An aspartate flanked by arginines sits in a loop of the target, the ChsH2 rubredoxin-like zinc ribbon domain-containing protein from Metallosphaera. The site also takes in a run of serines and several strand residues. All structures and binding outcomes here are computed, and none has been tested by experiment.

Target: MESFREGKVPYLHCLNCKRNFFYPRDRCPNCHSSSLEVRVSSGKGKVFSVTEFQGKVYAIIEMEEGFRLYANVLDKVEIGEEVIAVKGDGRPNFKRVSKP

Starting antibody Fv: VH: EVQLQQSGPELVQPGASVKISCKTSGYSFTLYKMHWVKQSHGKSLEWIGGIIVVFDVTSYKQSFKDKATLTVDKSSSTAYMELNSLTSEDSAVYYCATGRGAYWGQGTLVTVSA VL: DILLTQSPAILSVSPGERVSFSCRASQSVEKNLHWFQQRINGSPRLLIEYASKSLSGIPSRFSGSGSGTDFTLTINSVESEDIADYYCQQSMSSPYTFGSGTKLEIK

Co-folded model of the target and the binder:
């Protein structure tokens, strides 16, 4: 998906119940309304879960907009660490936020 | 300025197909749903279907599911609707609309004649 | 499908009068109800979204109210340029549906 190569994370916002969700649907999974709006995330999130496989890091990221997604992480991370969306390979990619 | 420019009128024979274009400019094409609406002469508006462009997610009114096909070309910011197996019942003005209905094309008249 | 019933079919009023358009839904659409104007030979024009929210550039004489099943569009002082058909439309449930319209005529 071209948005992910640009480091953008589009999501759906329900204009009826105000919930956000990531995975594409034509109606809200909470209230079933068809009144949906596409928005672009800030890209900020926290690691909800993490798995390493064949030297690569994968995680479920809790985005600050309140939805979760499965993504590549370019750094080693632990649950609860802050991450930010970055340009990548047409899938969601994240890196650890640098420490002050 | 947002513009939705539709292709010109079509005069076709029964059984033919037409493909209506809706070329857009002045807004972020992929961030909005595109909707298609039918208006028969002297009648109300009827929603045909829509597409969430960024995700390529389509939905159709059941009565149009075998009649209409919605596609987009993201590189040219153009939406398309193809109508197949045309009958006199398909004679109408067809609109594209986006921005939750804030922006409409000028309409495309389709006339199906014997 | 959610049926939207508009009444009356025709409103005939004098310039400067207040007019109200009614839209009744066959089941609750909450606030997911929108109002359109269509002048002769024109495309629909969105006036009010989500029952009561006016769009930028819409004259202040237009207002909307209602929730659930009963909705009203009001023009508080009708002008000659307001001659048009007016439609309500719901976005609560697929398929989206429109009312049959109310024609506004100026005496």
């Amino acid at each position: 998906m071209e948005s992910f190569r640009e480091g953008k994370v589009p999501y759906l916002h329900c204009l009826n119940c105000k919930r956000n969700f990531f995975y594409p649907r034509d109606r809200c999974p909470n209230c079933h309304s068809s009144s949906l709006e596409v928005r672009v995330s800030s890209g900020k999130g926290k690691v909800f879960s993490v798995t390493e496989f064949q030297g690569k890091v994968y995680a479920i990221i809790e985005m600050e907009e309140g939805f979760r997604l499965y993504a590549n992480v370019l750094d080693k991370v632990e649950i609860g660490e802050e991450v930010i969306a970055v340009k990548g390979d047409g899938r969601p990619n994240f890196k650890r936020v640098s420490k002050p | 300025e947002v513009q939705l420019q539709q292709s010109g009128p079509e005069l076709v024979q029964p059984g033919a197909s037409v493909k209506i274009s809706c070329k857009t400019s002045g807004y972020s094409f992929t961030l909005y749903k595109m909707h298609w609406v039918k208006q028969s002469h002297g009648k109300s508006l009827e929603w045909i279907g829509g597409i969430i462009v960024v995700f390529d997610v389509t939905s159709y009114k059941q009565s149009f599911k075998d009649k209409a096909t919605l596609t987009v070309d993201k590189s040219s910011s153009t939406a398309y609707m193809e109508l197949n197996s045309l009958t006199s019942e398909d004679s109408a003005v067809y609109y594209c609309a986006t921005g939750r209905g804030a922006y409409w094309g000028q309409g495309t008249l389709v006339t199906v004649s014997a | 499908d959610i049926l939207l019933t508009q009444s009356p079919a025709i409103l005939s009023v004098s310039p400067g009068e207040r007019v109200s358009f009614s839209c009744r839904a066959s089941q609750s659409v909450e606030k997911n109800l929108h109002w359109f104007q269509q002048r002769i030979n024109g495309s629909p024009r969105l006036l009010i979204e989500y029952a009561s929210k006016s769009l930028s550039g819409i004259p202040s004489r237009f207002s909307g109210s209602g929730s659930g099943t009963d909705f009203t569009l009001t023009i508080n002082s009708v002008e000659s340029e307001d001659i048009a058909d007016y439609y309500c439309q719901q976005s609560m449930s697929s398929p989206y549906t429109f009312g049959s319209g109310t024609k506004l005529e100026i005496k």

Numbering is sequential along each chain. Binder residues are marked VH or VL, and unmarked residues belong to the target. Each variant is compared with the parent, the best design so far.

In the starting model, CDR-H2 lies against Pro10, Leu12, Pro24 and Asp26, while CDR-L3 hydrogen-bonds to Ser34 and Ser35. CDR-L1 reaches Asn16, and VH Arg100 forms a salt bridge with Glu37.

## Variant 1: VH L31Q, VL S91M

Together, these mutations are expected to reduce affinity sharply. In the parent, VH Leu31 in CDR-H1 grazes Val38 and Val40, and VL Ser91 in CDR-L3 hydrogen-bonds to Ser35 through backbone and side chain. The variant cannot be placed reliably on the target. Methionine may crowd Ser35, but neither mutation is tested alone.

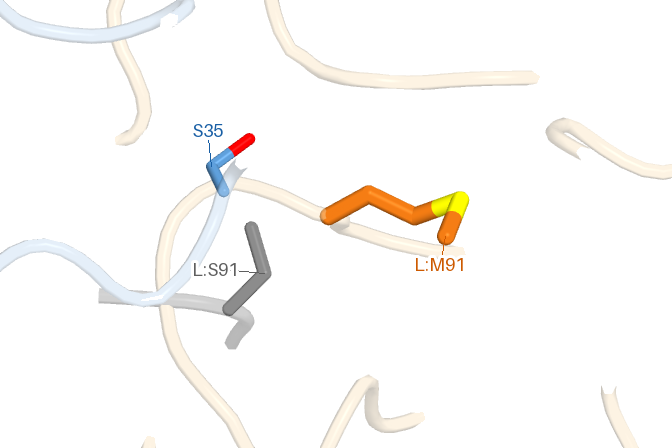
VL S91M beside Ser35, with the old side chain gray, the new one orange and the target blue. Here and below, any dashes link polar atoms that lie close in one sampled model; the text follows the consensus of the predictions, so the two can differ.

## Variant 2: VL Y50F

This CDR-L2 mutation is expected to enhance affinity. Both rings rest on Leu15, so the contacts do not explain the gain, though a ring without a hydroxyl may better suit a nonpolar neighbor. VL Phe50 is carried forward.

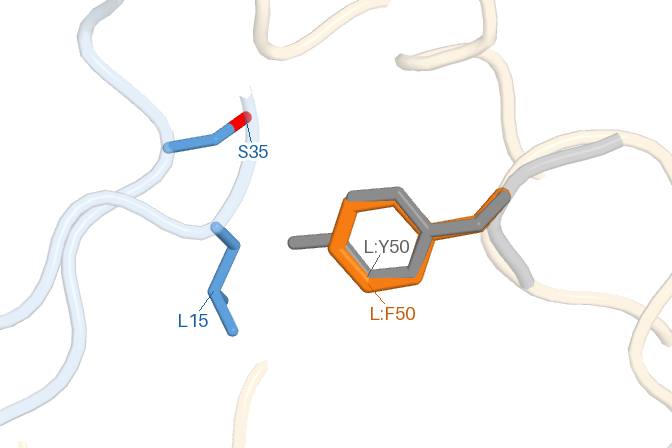
VL Y50F with Leu15 and Ser35.

## Variant 3: VH F55L, VL S93T

A large reduction in affinity is expected from this pair. VH Phe55 in CDR-H2 spans Met1, Pro10, Tyr11, Leu12 and Pro24. Leucine keeps Leu12 and Pro24 and picks up Val38, but releases the rest, and neighboring CDR-H2 contacts with Leu12 and Asp26 disappear. VL residue 93 is peripheral either way, making the lost ring the likelier cause.

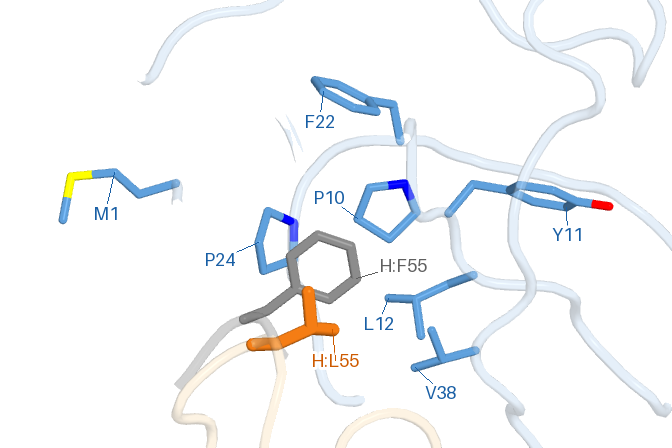
VH F55L among Met1, Pro10, Tyr11, Leu12 and Pro24.

## Variant 4: VH G99V, VL L55A

Predicted affinity is essentially unchanged. Neither position, in CDR-H3 and CDR-L2 respectively, makes lasting contact with the target before or after. VH Arg100 slips off Leu15 at no apparent cost, and the parent stays.

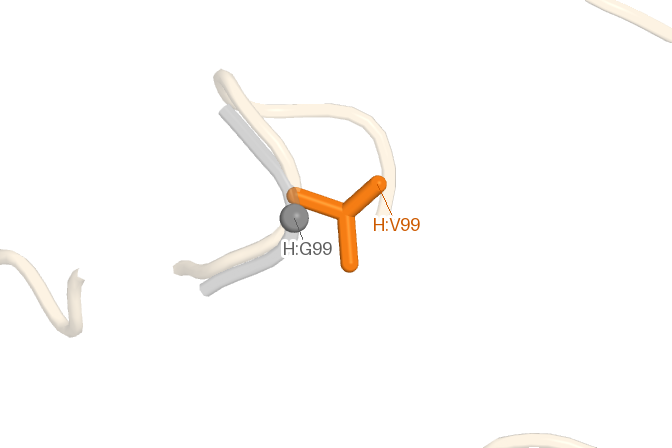
VH G99V, with no target residue near enough to draw.

## Variant 5: VH T58G, VH S59L

These adjacent CDR-H2 mutations are expected to reduce affinity greatly. Glycine gives up threonine's faint touch on Asp26, while leucine lies against that aspartate as serine did. Despite gains on the VL side, VH Ile52 and VH Phe55 both leave Leu12. Glycine may loosen the loop, or leucine may be a poor partner for a carboxylate.

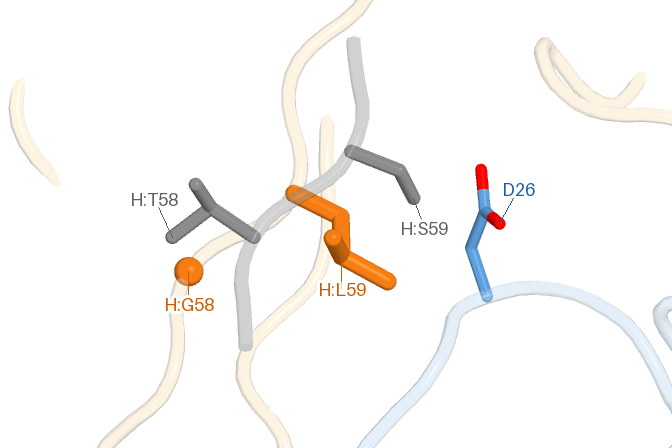
VH T58G and VH S59L near Asp26.

## Variant 6: VH L31S, VL S93Y

The expected affinity stays about level. VH Ser31 loses leucine's packing on Val40 and only skims Val38. VL Tyr93 brushes His32 and Ser34, where serine brushed Arg27 and Ser34. Both positions seem to be tolerant edges of the interface, and neither mutation is kept.

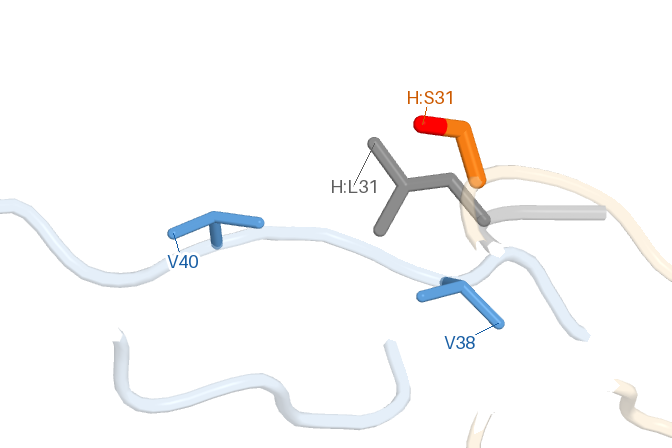
VH L31S near Val38 and Val40.

## Variant 7: VL S91T

Threonine here is expected to enhance affinity. It preserves the backbone-to-backbone bond with Ser35, although serine's other bonds to that residue are absent from this model. VL Met92 gains packing on Asn16 and a backbone hydrogen bond to Ser33, but those also appear in variant 6, so they hardly explain the gain. The branched side chain may steady CDR-L3. This becomes the parent.

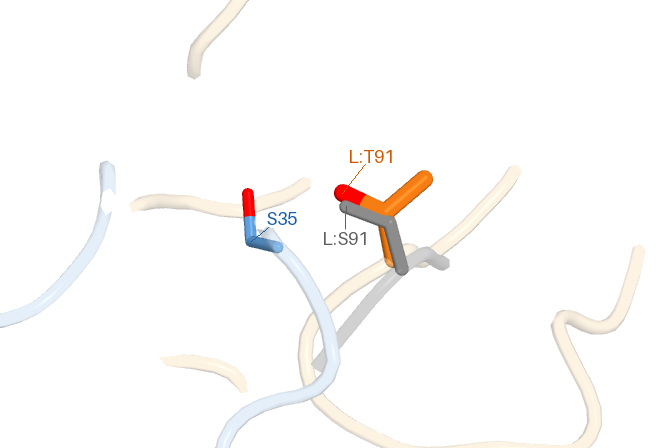
VL S91T beside Ser35.

## Variant 8: VH S59N, VL T91D

This combination is expected to reduce affinity severely. VH Asn59 only grazes Asp26 and Ser34, where serine sat against Asp26. VL Asp91 retains a hydrogen bond to Ser35 but loses the backbone pairing, and VL Asn32 also lets go of Ser35. Burying a charge there may be costly, though either mutation could contribute.

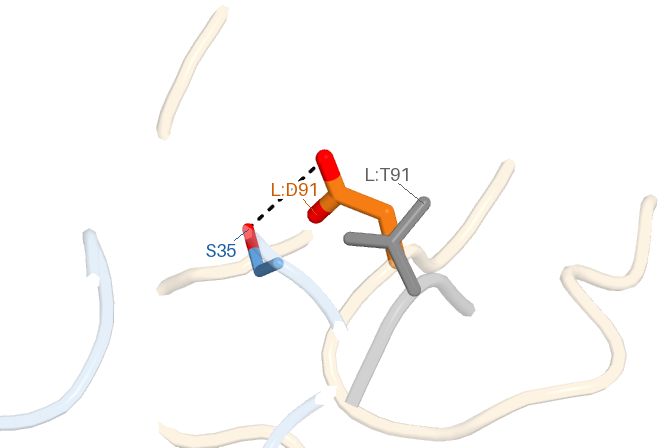
VL T91D beside Ser35.

## Variant 9: VH I52Q, VH V57W

Affinity is expected to fall steeply with these CDR-H2 mutations. Glutamine meets Val38 instead of Leu12, removing a nonpolar pairing. Tryptophan, for all its size, packs only on Asp26, as valine did. Contacts shift elsewhere too, and the two effects cannot be separated.

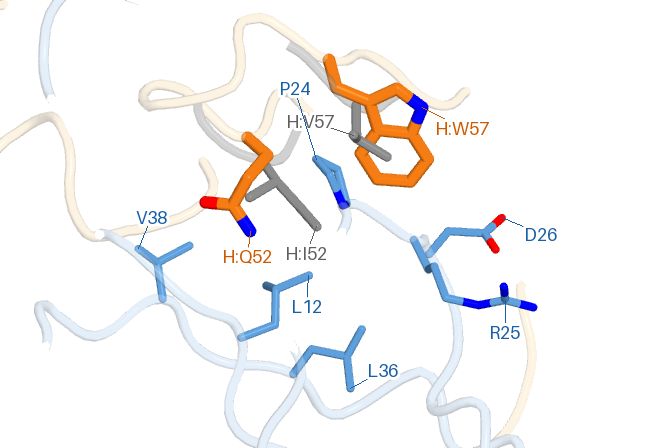
VH I52Q and VH V57W with Leu12, Asp26 and Val38.

## Variant 10: VH V57Y, VL S94I

The pair is expected to enhance affinity. VH Tyr57 extends valine's contact with Asp26 across Pro24 and Arg25. In CDR-L3, VL Ile94 keeps serine's backbone hydrogen bond to Ser34 and adds packing on Asp26 and Ser34. Fuller coverage of the Asp26 loop plausibly helps, though neither mutation can claim sole credit. Both enter the parent.

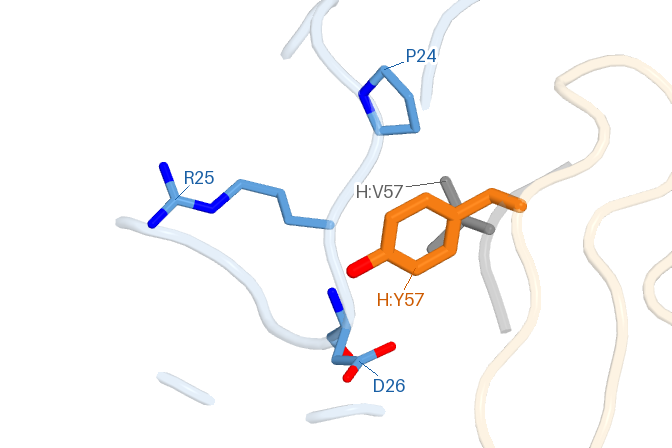
VH V57Y along Pro24, Arg25 and Asp26.

## Variant 11: VL N32E

On its own, this CDR-L1 mutation is expected to reduce affinity drastically. VL Asn32 hydrogen-bonds to Asn16, Ser33 and Ser35. Glutamate keeps the serine bonds but merely packs on Asn16, and VL Thr91 loses its backbone pairing with Ser34 and Ser35. A longer, charged side chain that cannot donate hydrogen bonds probably disrupts this network.

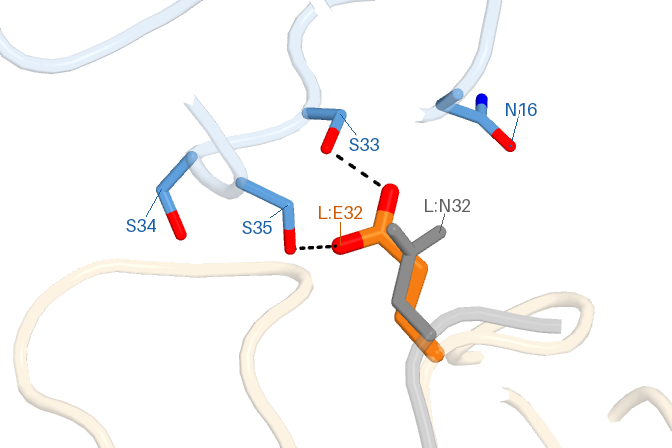
VL N32E among Asn16, Ser33, Ser34 and Ser35.

## Variant 12: VH Y57F

No appreciable change in affinity is expected. Phenylalanine covers Pro24, Arg25 and Asp26 just as tyrosine does, suggesting that the hydroxyl adds little. The parent keeps VH Tyr57.

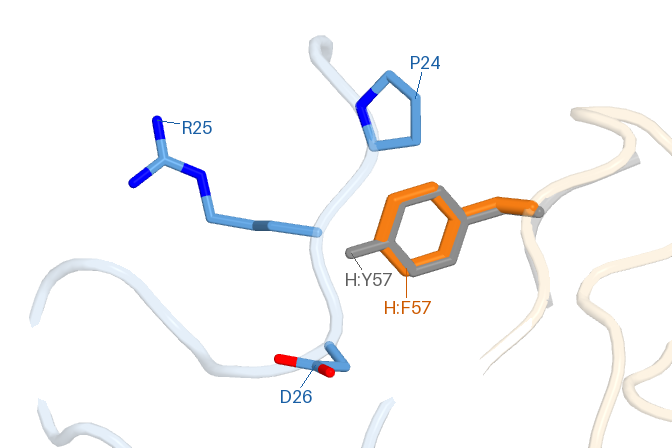
VH Y57F along Pro24, Arg25 and Asp26.

## Variant 13: VH L31V, VL T91Y

These mutations are expected to reduce affinity. VH Val31 loses Val40 and skims Val38, much as serine did in variant 6. VL Thr91, which in the current parent bonds to Ser34 and Ser35, gives way to a ring that only rests on Ser35. Those lost hydrogen bonds are the more probable cause.

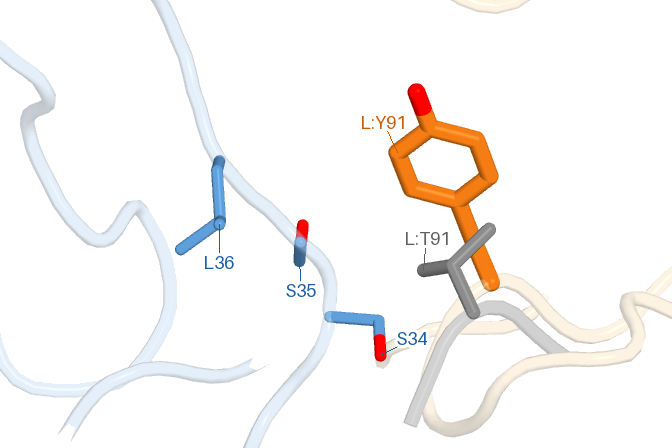
VL T91Y with Ser34, Ser35 and Leu36.

## Variant 14: VH L31E

Glutamate is expected to leave affinity much as it was. It lies against Val40 as leucine does, so this edge appears to accept even a charge. The mutation is not retained.

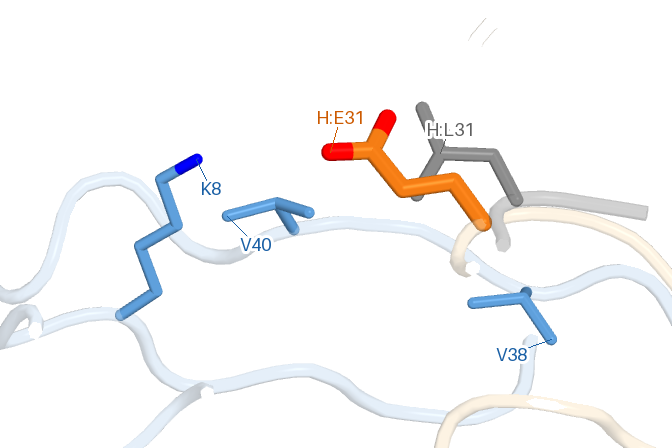
VH L31E near Lys8, Val38 and Val40.

## Variant 15: VH F55Y, VL S93N

The predicted effect on affinity is neutral. VH Tyr55 preserves the ring's contacts with Met1, Pro10, Leu12 and Pro24 and adds a hydrogen bond to the Pro10 backbone. VL Asn93 turns a faint contact with Arg27 into a hydrogen bond. Such bonds may only replace ones made with water, and the parent stands.

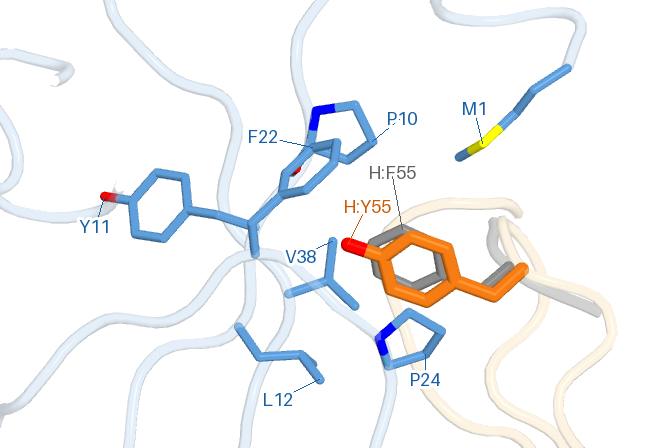
VH F55Y among Met1, Pro10, Leu12 and Pro24.

## Variant 16: VH V54K, VL F50A

The two mutations are expected to reduce affinity by a wide margin. In the parent, VH Val54 of CDR-H2 packs on Pro10 and Val38, and VL Phe50 on Leu15 and Ser35. The variant has no dependable modelled placement. A charge against a nonpolar patch or the missing ring could each be responsible.

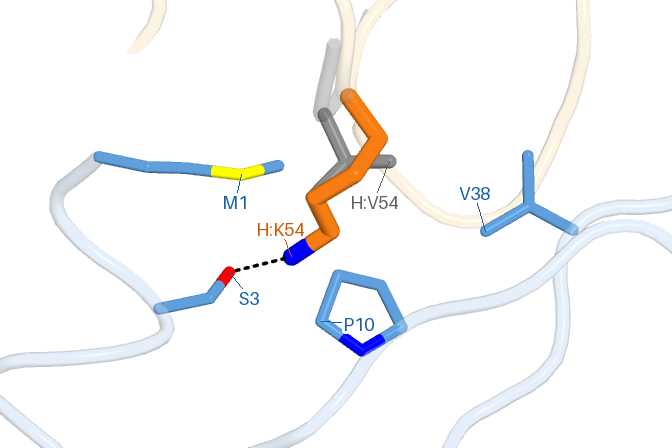
VH V54K near Pro10 and Val38.

## Variant 17: VH K33L, VH G99N

This variant is expected to enhance affinity. VH Lys33 in CDR-H1 bonded to the Ser34 backbone at the start but has no persistent contact in the parent. Leucine packs along the strand at Leu36, Glu37 and Val38. VH Asn99, like glycine, stays clear of the target. The new packing is the likelier source of the gain, though an indirect effect through CDR-H3 remains possible. Both are kept.

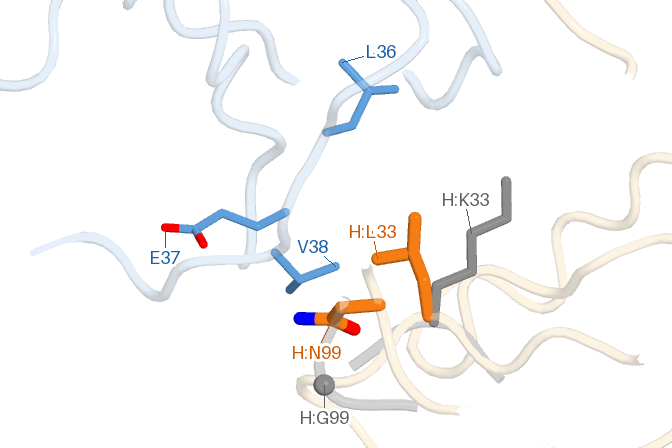
VH K33L and VH G99N, with Leu36, Glu37 and Val38.

## What the predictions favor

Variant 17 is the best design overall, with a confidently modelled interface and much higher predicted affinity than the start. It carries VH K33L, V57Y and G99N, and VL Y50F, S91T and S94I.

Final design: VH: EVQLQQSGPELVQPGASVKISCKTSGYSFTLYLMHWVKQSHGKSLEWIGGIIVVFDYTSYKQSFKDKATLTVDKSSSTAYMELNSLTSEDSAVYYCATNRGAYWGQGTLVTVSA VL: DILLTQSPAILSVSPGERVSFSCRASQSVEKNLHWFQQRINGSPRLLIEFASKSLSGIPSRFSGSGSGTDFTLTINSVESEDIADYYCQQTMSIPYTFGSGTKLEIK

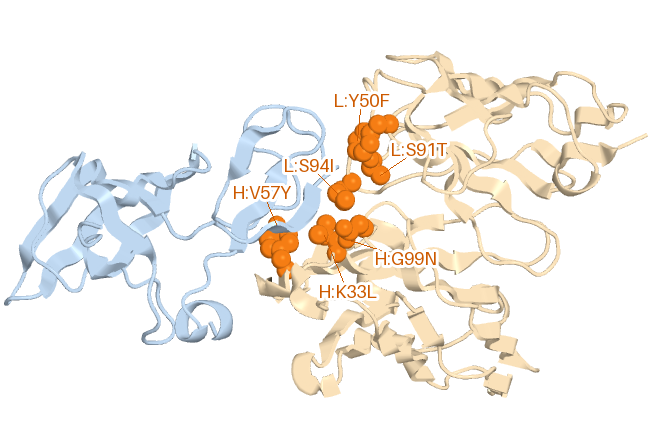
The final complex, with the target pale blue, the binder pale orange and side chains that differ from the start as orange spheres.

The predictions favor nonpolar cover for the target's strands: VH Leu33, Ile52 and Val54, with an aromatic ring at VH 55. They also favor tyrosine or phenylalanine at VH 57 along Pro24 to Asp26, accompanied by VL Ile94, and phenylalanine at VL 50 on Leu15. The VH Arg100 salt bridge to Glu37 is present in both the starting and final models, but no variant tests it.

The polar loops appear to need compact, neutral partners: VL Asn32 and VL Thr91 at the serine run, and VH Ser59 at Asp26. VH 31 and VL 93 look permissive. The predictions argue against glutamate at VL 32 and, less firmly because the mutations are paired, against bulk or charge at VL 91, replacing VH Ser59, polar residues at VH 52 or 54, and removing the rings at VH 55 or VL 50.